# Side-chain changes in a minibinder against a pyridoxamine 5'-phosphate oxidase-like protein

The site on this Actinomycetospora pyridoxamine 5'-phosphate oxidase-like protein posed a mixed chemical problem: a binder had to cover a helix exposing alanine, leucine and methionine while accommodating nearby acidic residues and arginines.

Target sequence: MSAVEHAVVDQLGTAEARALLMTAEFGRLAFIDGHGPTVEPFAFALEDTAEDTAIVIAVGTGSGARAAVGQTVAFEVDEIDPVRRTGWSVVAVGTLHGAPATVTARPEPWPDPDGELVLLRLPAERLTGRRLRRETRRAGRR

Starting binder, 63 residues: NILRKFGVTLDDFRAIADGESMDDFIDRAFRRADPSLDTPENRRRLRSGLEKAVGILEEGRRQ

Folding the sequences together gives this model.
Amino acid sequence: MSAVEHAVVDQLGTAEARALLMTAEFGRLAFIDGHGPTVEPFAFALEDTAEDTAIVIAVGTGSGARAAVGQTVAFEVDEIDPVRRTGWSVVAVGTLHGAPATVTARPEPWPDPDGELVLLRLPAERLTGRRLRRETRRAGRR
Amino acid sequence: NILRKFGVTLDDFRAIADGESMDDFIDRAFRRADPSLDTPENRRRLRSGLEKAVGILEEGRRQ
């Protein structure tokens, strides 16, 4: 049987995006610094309760993200298979806060923890996502 | 992150939510990743993560 494979882009529901975030450990924070928009990668942990979903990141002294507390920011997480060209991307948008001392969701440090790390918390006030998948259809259309 | 370690995907969550045996999935996950990781503690951790994620999907479907 000859089959034709093609790419399909789906919008993810909030529940699907939440579930996917549970499978990931790293993402990218988009924020504004003194030179304009910028993006930095961070390890994160997920605070996901019946009431809230929030991203917790560990930020070192060399990152401008510490100064972005109070800013509306975006945190993007993805998993892309470069060979199959499939995967997903999820974006959490919200106001960045210092994490409370009681925070229990703690990311595994990256980079090496020789430097001081501060935990920041991003409630996912808006959570969206897209999935890129492959779909096989039987050859038969002219 | 135990879900990450075993490469759990959205399709896996959906399949379990749709009735695939979680125990069968867990057995398969260890075989595919690394059978030496198959310990009672890792099974509990993987099950707990799966139950939480599947629960989120099931809750979302009620809406």
């Amino acid at each position: 049987m000859s089959a034709v494979e093609h790419a399909v882009v789906d919008q993810l529901g909030t529940a699907e995006a939440r579930a996917l975030l549970m499978t990931a450990e790293f993402g990218r924070l988009a924020f504004i610094d003194g030179h304009g928009p910028t993006v930095e990668p961070f390890a994160f942990a997920l605070e996901d309760t019946a009431e809230d979903t929030a991203i917790v990141i560990a930020v070192g002294t060399g990152s401008g993200a510490r100064a972005a507390v109070g800013q509306t920011v975006a945190f993007e997480v993805d998993e892309i298979d470069p060979v199959r060209r499939t995967g997903w991307s999820v974006v959490a948008v919200g106001t960045l806060h210092g994490a409370p001392a009681t925070v229990t969701a703690r990311p595994e440090p990256w980079p090496d923890p020789d430097g001081e790390l501060v935990l920041l918390r991003l409630p996912a006030e808006r959570l969206t996502g897209r999935r890129l998948r492959r779909e096989t259809r039987r050859a038969g259309r002219r | 992150n135990i879900l990450r370690k075993f490469g759990v995907t959205l399709d896996d969550f959906r399949a379990i939510a749709d009735g695939e045996s979680m125990d069968d999935f867990i057995d398969r996950a260890f075989r595919r990743a690394d059978p030496s990781l198959d310990t009672p503690e890792n099974r509990r951790r993987l099950r707990s993560g799966l139950e939480k994620a599947v629960g989120i999907l099931e809750e979302g479907r009620r809406q």

All structures and binding outcomes came from a prediction model, and none was measured experimentally. Each round made changes to the binder that was then the running best.

## Round 1: L10K

With L10K, computed binding went down. Leu10, in the binder's second helix, had rested against target Glu16 and Leu20, and the lysine variant could not be placed reliably. A charge probably suited the surface around Leu20 poorly, despite the nearby glutamate.

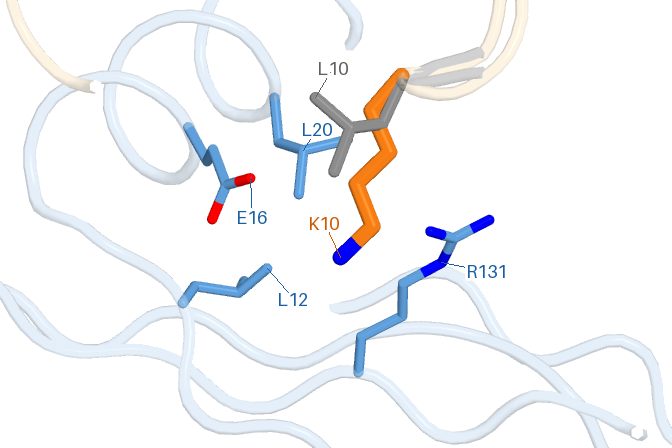
L10K overlaid on the earlier pose, with the old side chain gray, the new one orange, and target Leu12, Glu16, Leu20 and Arg131 blue. In every panel, a dashed line is a polar contact in that particular model; the discussion ignores those that don't recur across predictions.

## Round 2: R32N

R32N came out far ahead in the prediction and became the running best. Neither arginine nor asparagine at this third-helix position made a steady contact with the target, so its contacts did not explain the gain.

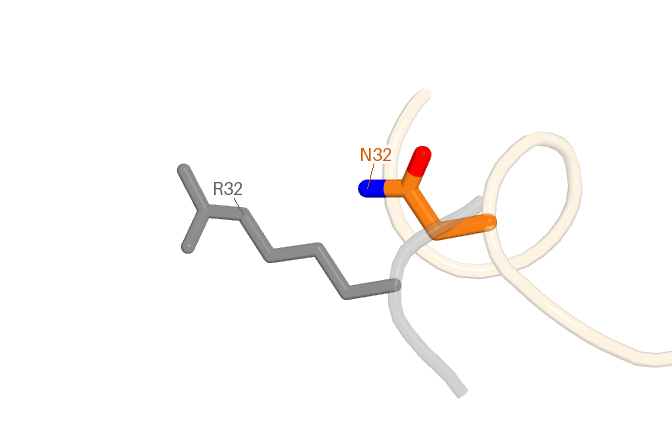
R32N, with no target residue near enough to be drawn.

## Round 3: K52S

The K52S variant was predicted to bind much more weakly. Lys52, in the binder's fourth helix, had lain against target Met22 and Asp48 and donated a hydrogen bond to the Asp48 backbone. Serine kept only the Met22 contact, apparently being too short to span both residues.

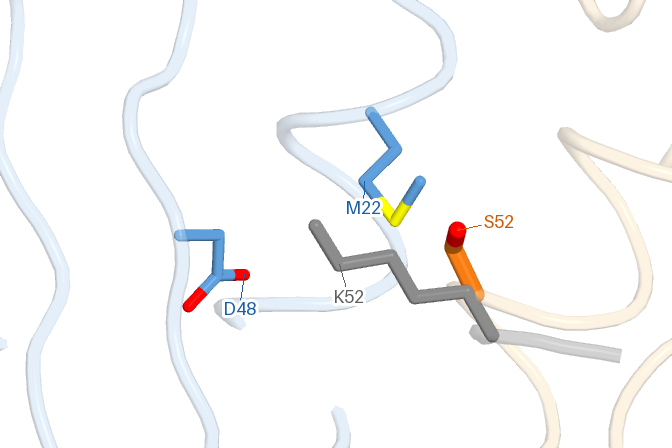
K52S beside target Met22 and Asp48.

## Round 4: K52Y/I56Q

K52Y/I56Q sent computed binding sharply down, leaving no dependable binding arrangement. Tyrosine removed the amine suited to bonding with the target's Asp48 backbone, while glutamine put a polar group where binder Ile56 had met target Ala15 and Arg18. Either change could have been responsible.

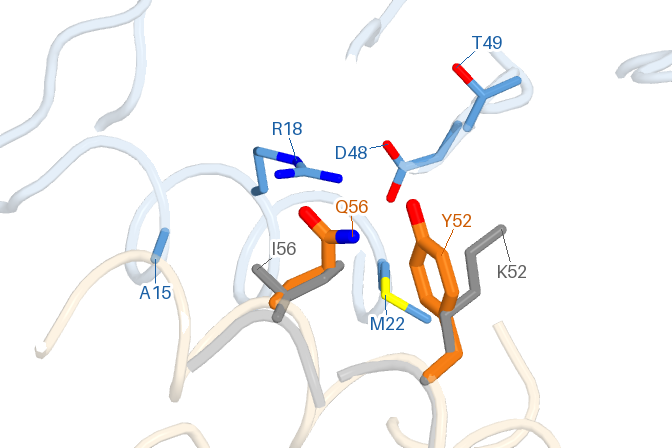
K52Y/I56Q overlaid on the earlier pose, with target Ala15, Arg18, Met22, Asp48 and Thr49.

## Round 5: N1A/L3E

N1A/L3E was far less likely to bind, by the model. Binder Asn1 had formed hydrogen bonds with the backbone of target Met22 and Ala24, plus a backbone hydrogen bond to Glu25, while Leu3 in the binder's first helix covered target Met22 and Thr23. The variant's placement was uncertain, and the lost amide could not be weighed separately from the added charge.

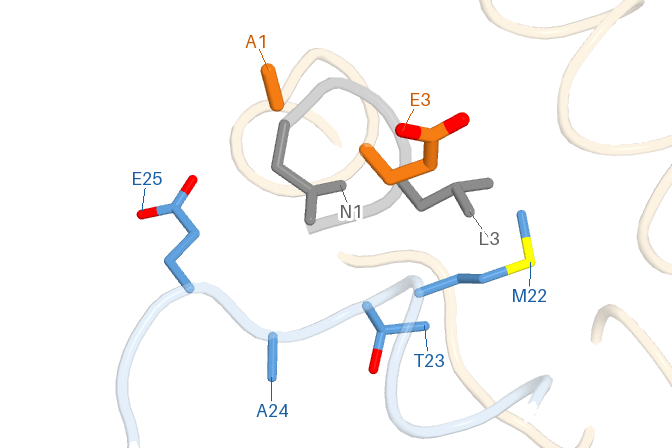
N1A/L3E overlaid on the earlier pose, with target Met22, Thr23, Ala24 and Glu25.

## Round 6: L10H/K52E

L10H/K52E fell far behind in the prediction, with no reliable docking. Histidine brought a polar ring to where leucine had touched target Glu16, Leu20 and Arg131. Glutamate could not donate lysine's hydrogen bond and might have been repelled by target Asp48, though neither change was tested alone.

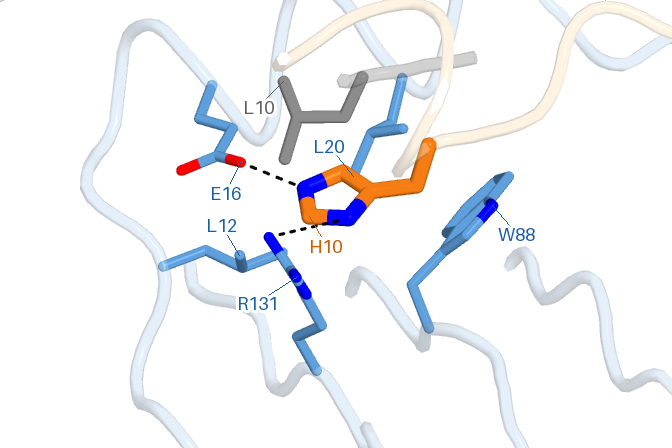
L10H among target Leu12, Glu16, Leu20, Trp88 and Arg131.

## Round 7: L57M

L57M was expected to hurt binding. Leu57, in the binder's fourth helix, had contacted target Ala15, Glu16 and Ala19, whereas methionine reached only the alanines. Binder Lys52 also lost its hold on target Asp48, suggesting that branched leucine seated this helix better than flexible methionine.

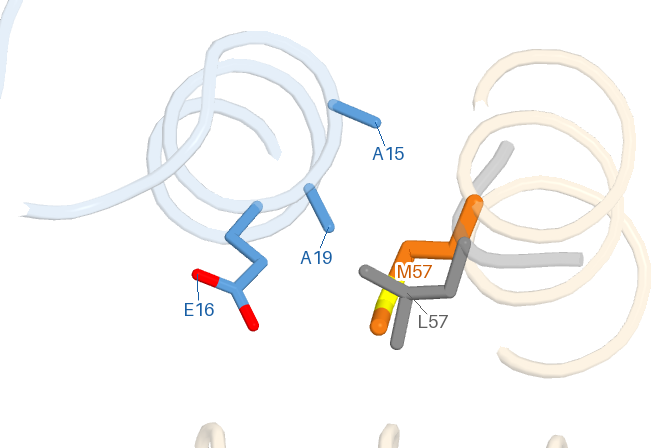
L57M beside target Ala15, Glu16 and Ala19.

## Round 8: R14Y

The R14Y variant was predicted to bind more tightly and was carried forward. In the binder's second helix, Arg14 had formed a salt bridge with target Glu16 but sat close to the positive target Arg131. Tyrosine lay against Glu16 and hydrogen-bonded to it, probably keeping a useful partner while relieving charge repulsion.

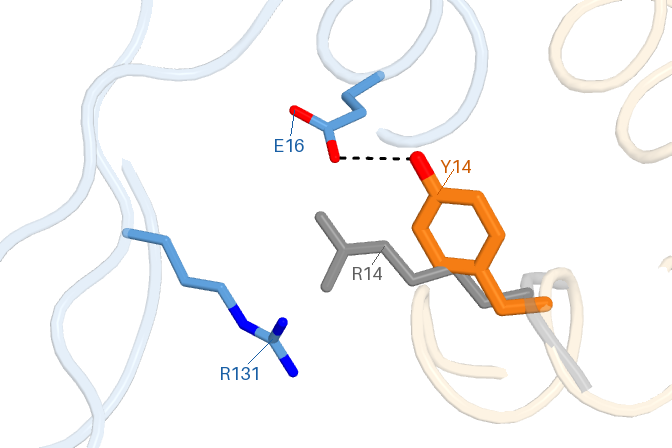
R14Y with target Glu16 and Arg131.

## Round 9: K5E/Y14R

Computed binding dropped steeply with K5E/Y14R. Position 5, in the binder's first helix, had no lasting target contact with either side chain. The restored arginine regained its salt bridge to target Glu16 and its proximity to target Arg131, and binder Asn1 picked up a contact with target Thr23. Renewed repulsion was plausible, but this round could not exclude an effect of K5E.

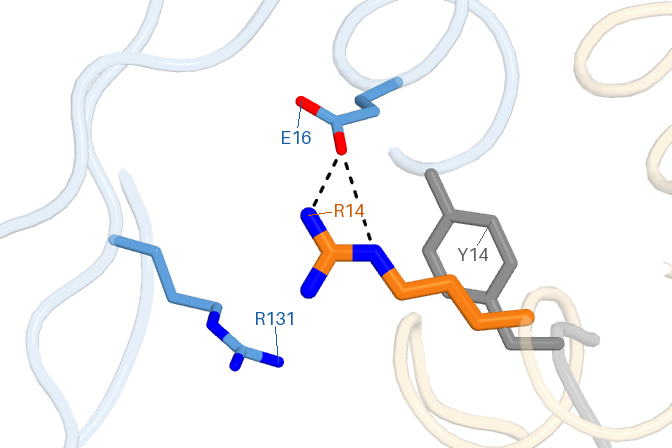
Y14R beside target Glu16 and Arg131.

## Round 10: V8N

V8N made the design much less likely to bind, by the model. Val8, in a binder loop, had only grazed target Thr23, yet the variant had no trustworthy pose. So light a contact did not explain the loss, although valine may have supported the binder's own fold.

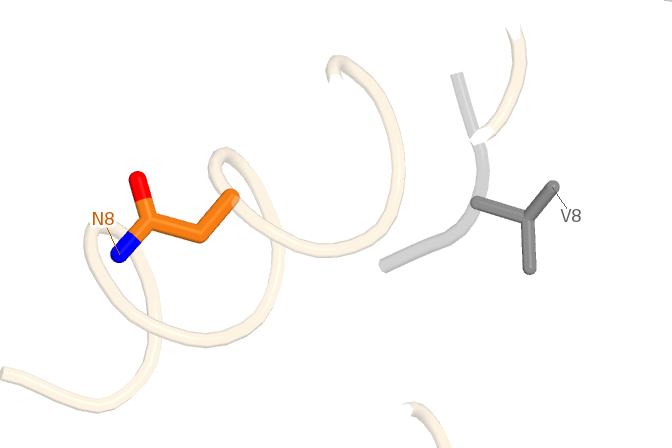
V8N overlaid on the earlier pose, with no target residue near enough to be drawn.

## Round 11: L3I

L3I came out far behind in the prediction. Leucine had covered target Met22 and Thr23, while isoleucine retained only Thr23. The two side chains are similar in size and hydrophobicity, so the likely cause was shape, since isoleucine branches closer to the backbone.

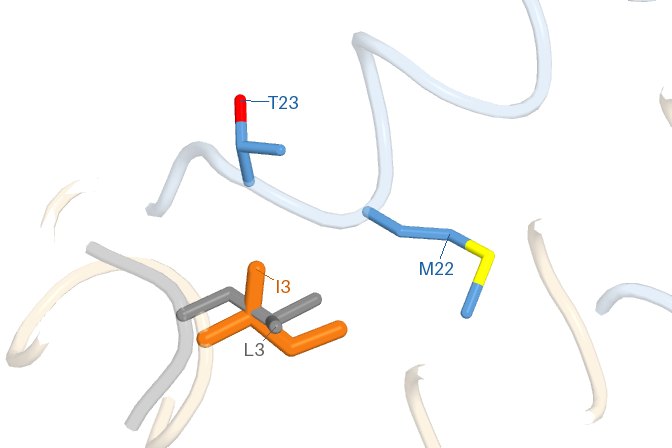
L3I with target Met22 and Thr23.

## Round 12: S48A/G49D

Computed binding went up with S48A/G49D, which became the running best. In the binder's fourth helix, position 48 made no steady target contact before or after, while Asp49 settled against target Met22, which glycine had only brushed. The fuller contact may have helped, as may a steadier helix, since both replacements generally favor helices more than their predecessors. Neither change could be credited alone.

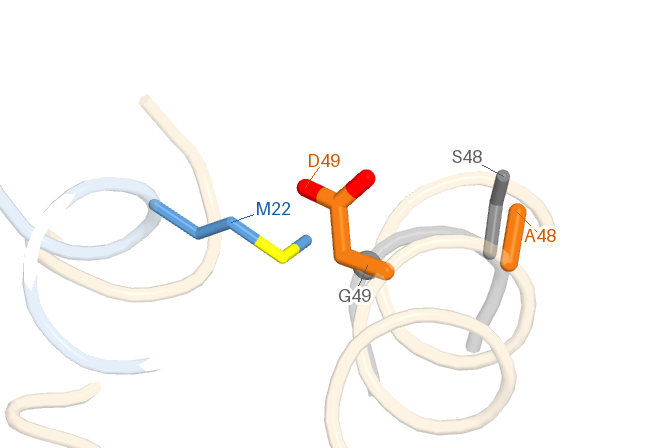
S48A/G49D with target Met22.

## Round 13: L10Y

L10Y was expected to hurt binding badly. Leucine had fitted against target Glu16, Leu20 and Arg131, but the model found no convincing placement with tyrosine. Its larger, hydroxyl-bearing ring probably suited that space less well than a compact aliphatic group.

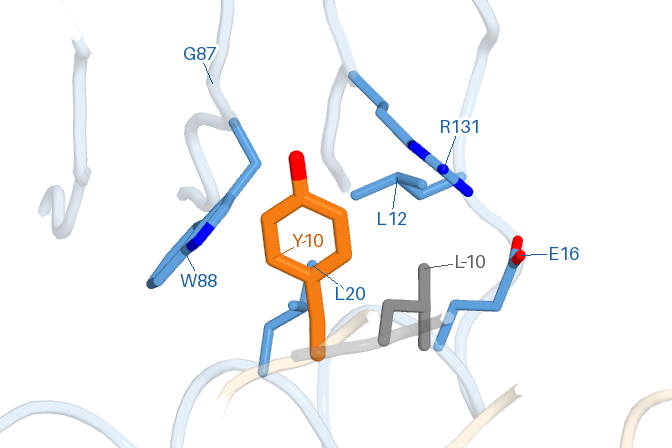
L10Y among target Leu12, Glu16, Leu20, Gly87, Trp88 and Arg131.

## Round 14: L10E/Y14E

The L10E/Y14E variant was predicted to bind far more weakly and could not be positioned with confidence. Both original side chains had touched target Glu16, so the pair would have brought two negative charges toward an acidic residue. Repulsion and lost nonpolar contact were both plausible causes.

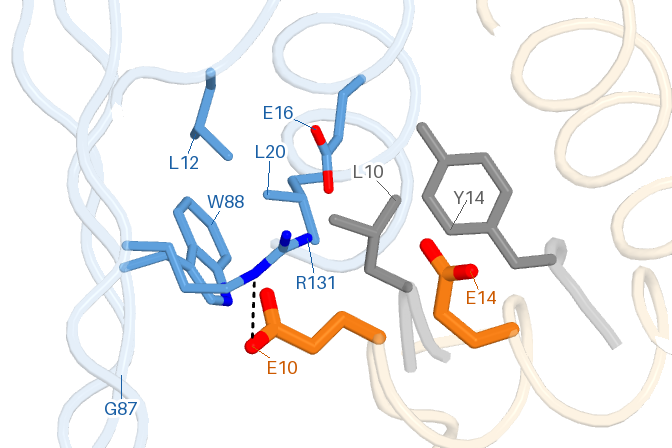
L10E/Y14E among target Leu12, Glu16, Leu20, Gly87, Trp88 and Arg131.

## Round 15: D11N

D11N lowered computed binding. Asp11, in the binder's second helix, had formed a salt bridge with target Arg131, which asparagine scarcely reached. Because the side chains are close in size, the result pointed to a role for the negative charge.

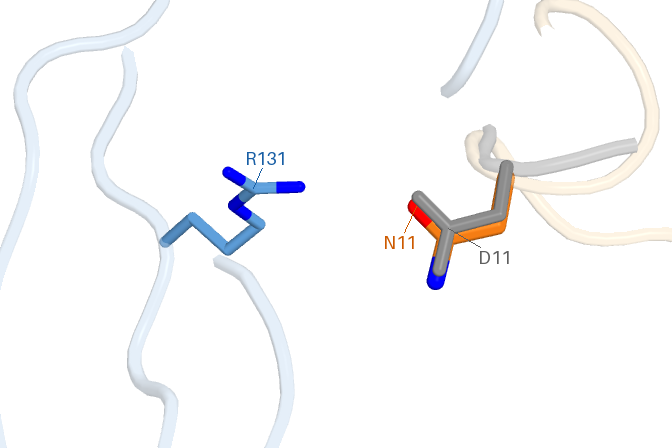
D11N beside target Arg131.

## Round 16: L3S

By the model, L3S was far less likely to bind. Serine gave up leucine's contact with target Met22 and only skimmed Thr23. Binder Ala53 also shifted from target Met22 to Ala19, and binder Leu10 lost target Leu20, suggesting that position 3 helped align the wider interface.

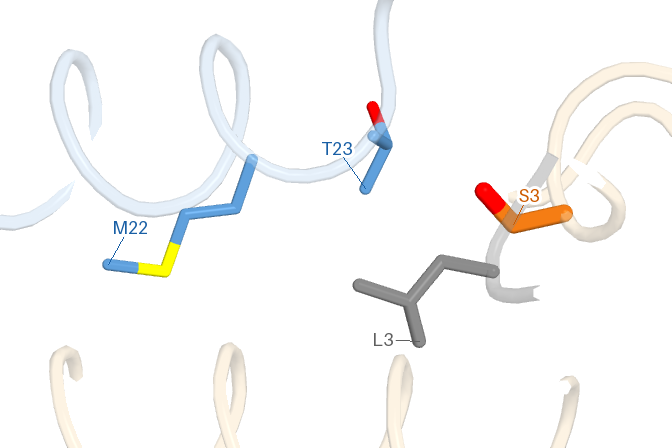
L3S with target Met22 and Thr23.

## Round 17: I56V

I56V came out behind in the prediction. Valine kept the contacts with target Ala15 and Arg18 and added Met22, but binder Asp49 and Ala53 both lost that methionine. The shorter side chain may have let the fourth helix settle less favorably.

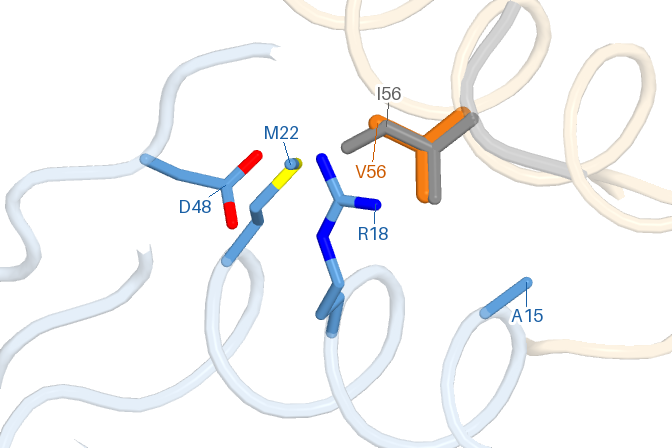
I56V among target Ala15, Arg18, Met22 and Asp48.

## Round 18: Y14R

With Y14R alone, computed binding went down sharply. Tyrosine's hydrogen bond and packing with target Glu16 gave way to a salt bridge, again with positive charge near target Arg131. This supported the repulsion inferred earlier and suggested that the reversal could have accounted for the loss in round 9.

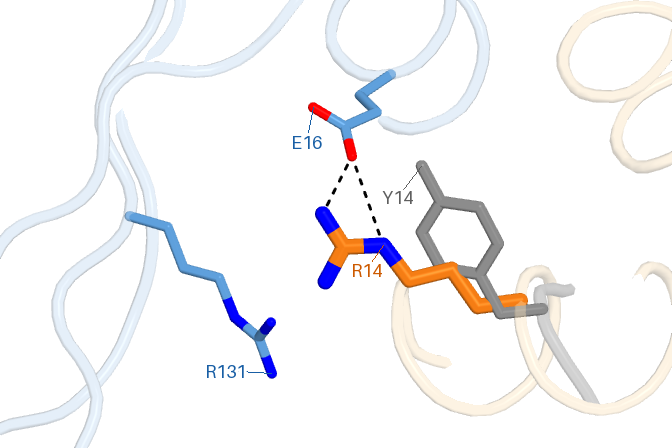
Y14R with target Glu16 and Arg131.

## Round 19: N1G/L57M

N1G/L57M was predicted to bind much more weakly. Glycine lost the hydrogen bonds to target Met22, Ala24 and Glu25, methionine lacked leucine's contact with target Ala15, and binder Arg4 lost its salt bridge to target Glu79. L57M had already fallen behind on an earlier design, so the loss could not be assigned to N1G alone.

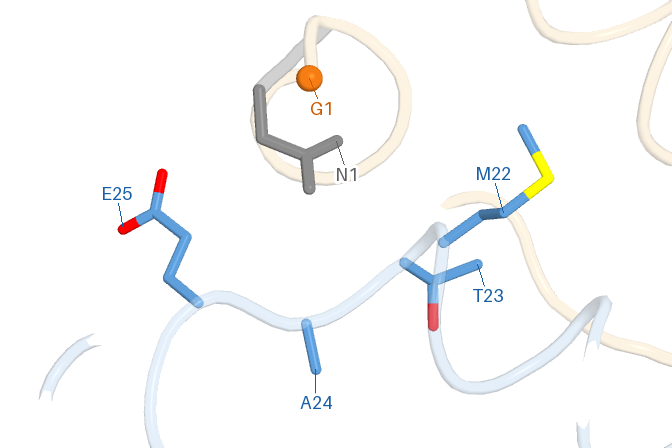
N1G beside target Met22, Thr23, Ala24 and Glu25.

## Final design and target preferences

The overall best design carried R14Y/R32N/S48A/G49D. It came out far ahead of the start in the prediction, with a confidently modelled interface.

Final sequence: NILRKFGVTLDDFYAIADGESMDDFIDRAFRNADPSLDTPENRRRLRADLEKAVGILEEGRRQ

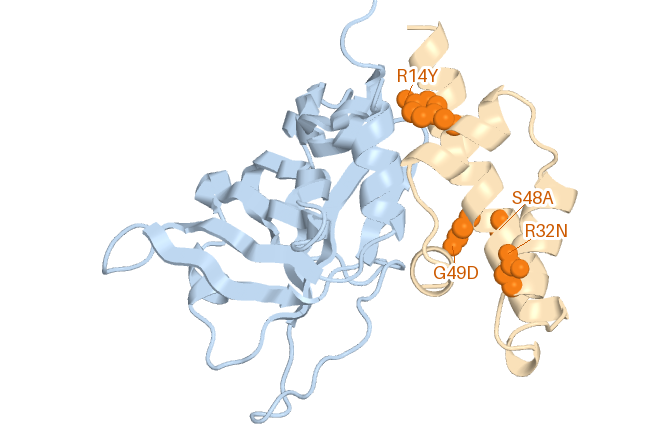
The final complex, with the target pale blue, the binder pale orange, and side chains that differ from the start as orange spheres.

The predictions favored closely fitted aliphatic side chains along the target helix: binder Leu3 on target Met22 and Thr23, binder Leu10 on target Leu20, and binder Ile56 and Leu57 around target Ala15. Even conservative replacements at positions 3, 56 and 57 fell behind. Binder Phe13 and Ala53 added nonpolar contacts but were never varied.

Around this patch, the model preferred a binder with acidic Asp11 facing target Arg131, neutral, hydrogen-bonding Tyr14 at target Glu16, and a long donor, Lys52, reaching the target's Asp48 backbone. The best design also had binder Asn1 bonded to the target backbone, binder Arg4 paired with target Glu79, and binder Asp49 on target Met22, though none was tested in isolation. Asparagine was strongly favored over arginine at binder position 32 without any steady target contact.

The predictions argued against charged or polar aromatic residues at binder position 10, arginine at 14, serine at 3 or 52, and asparagine at 8.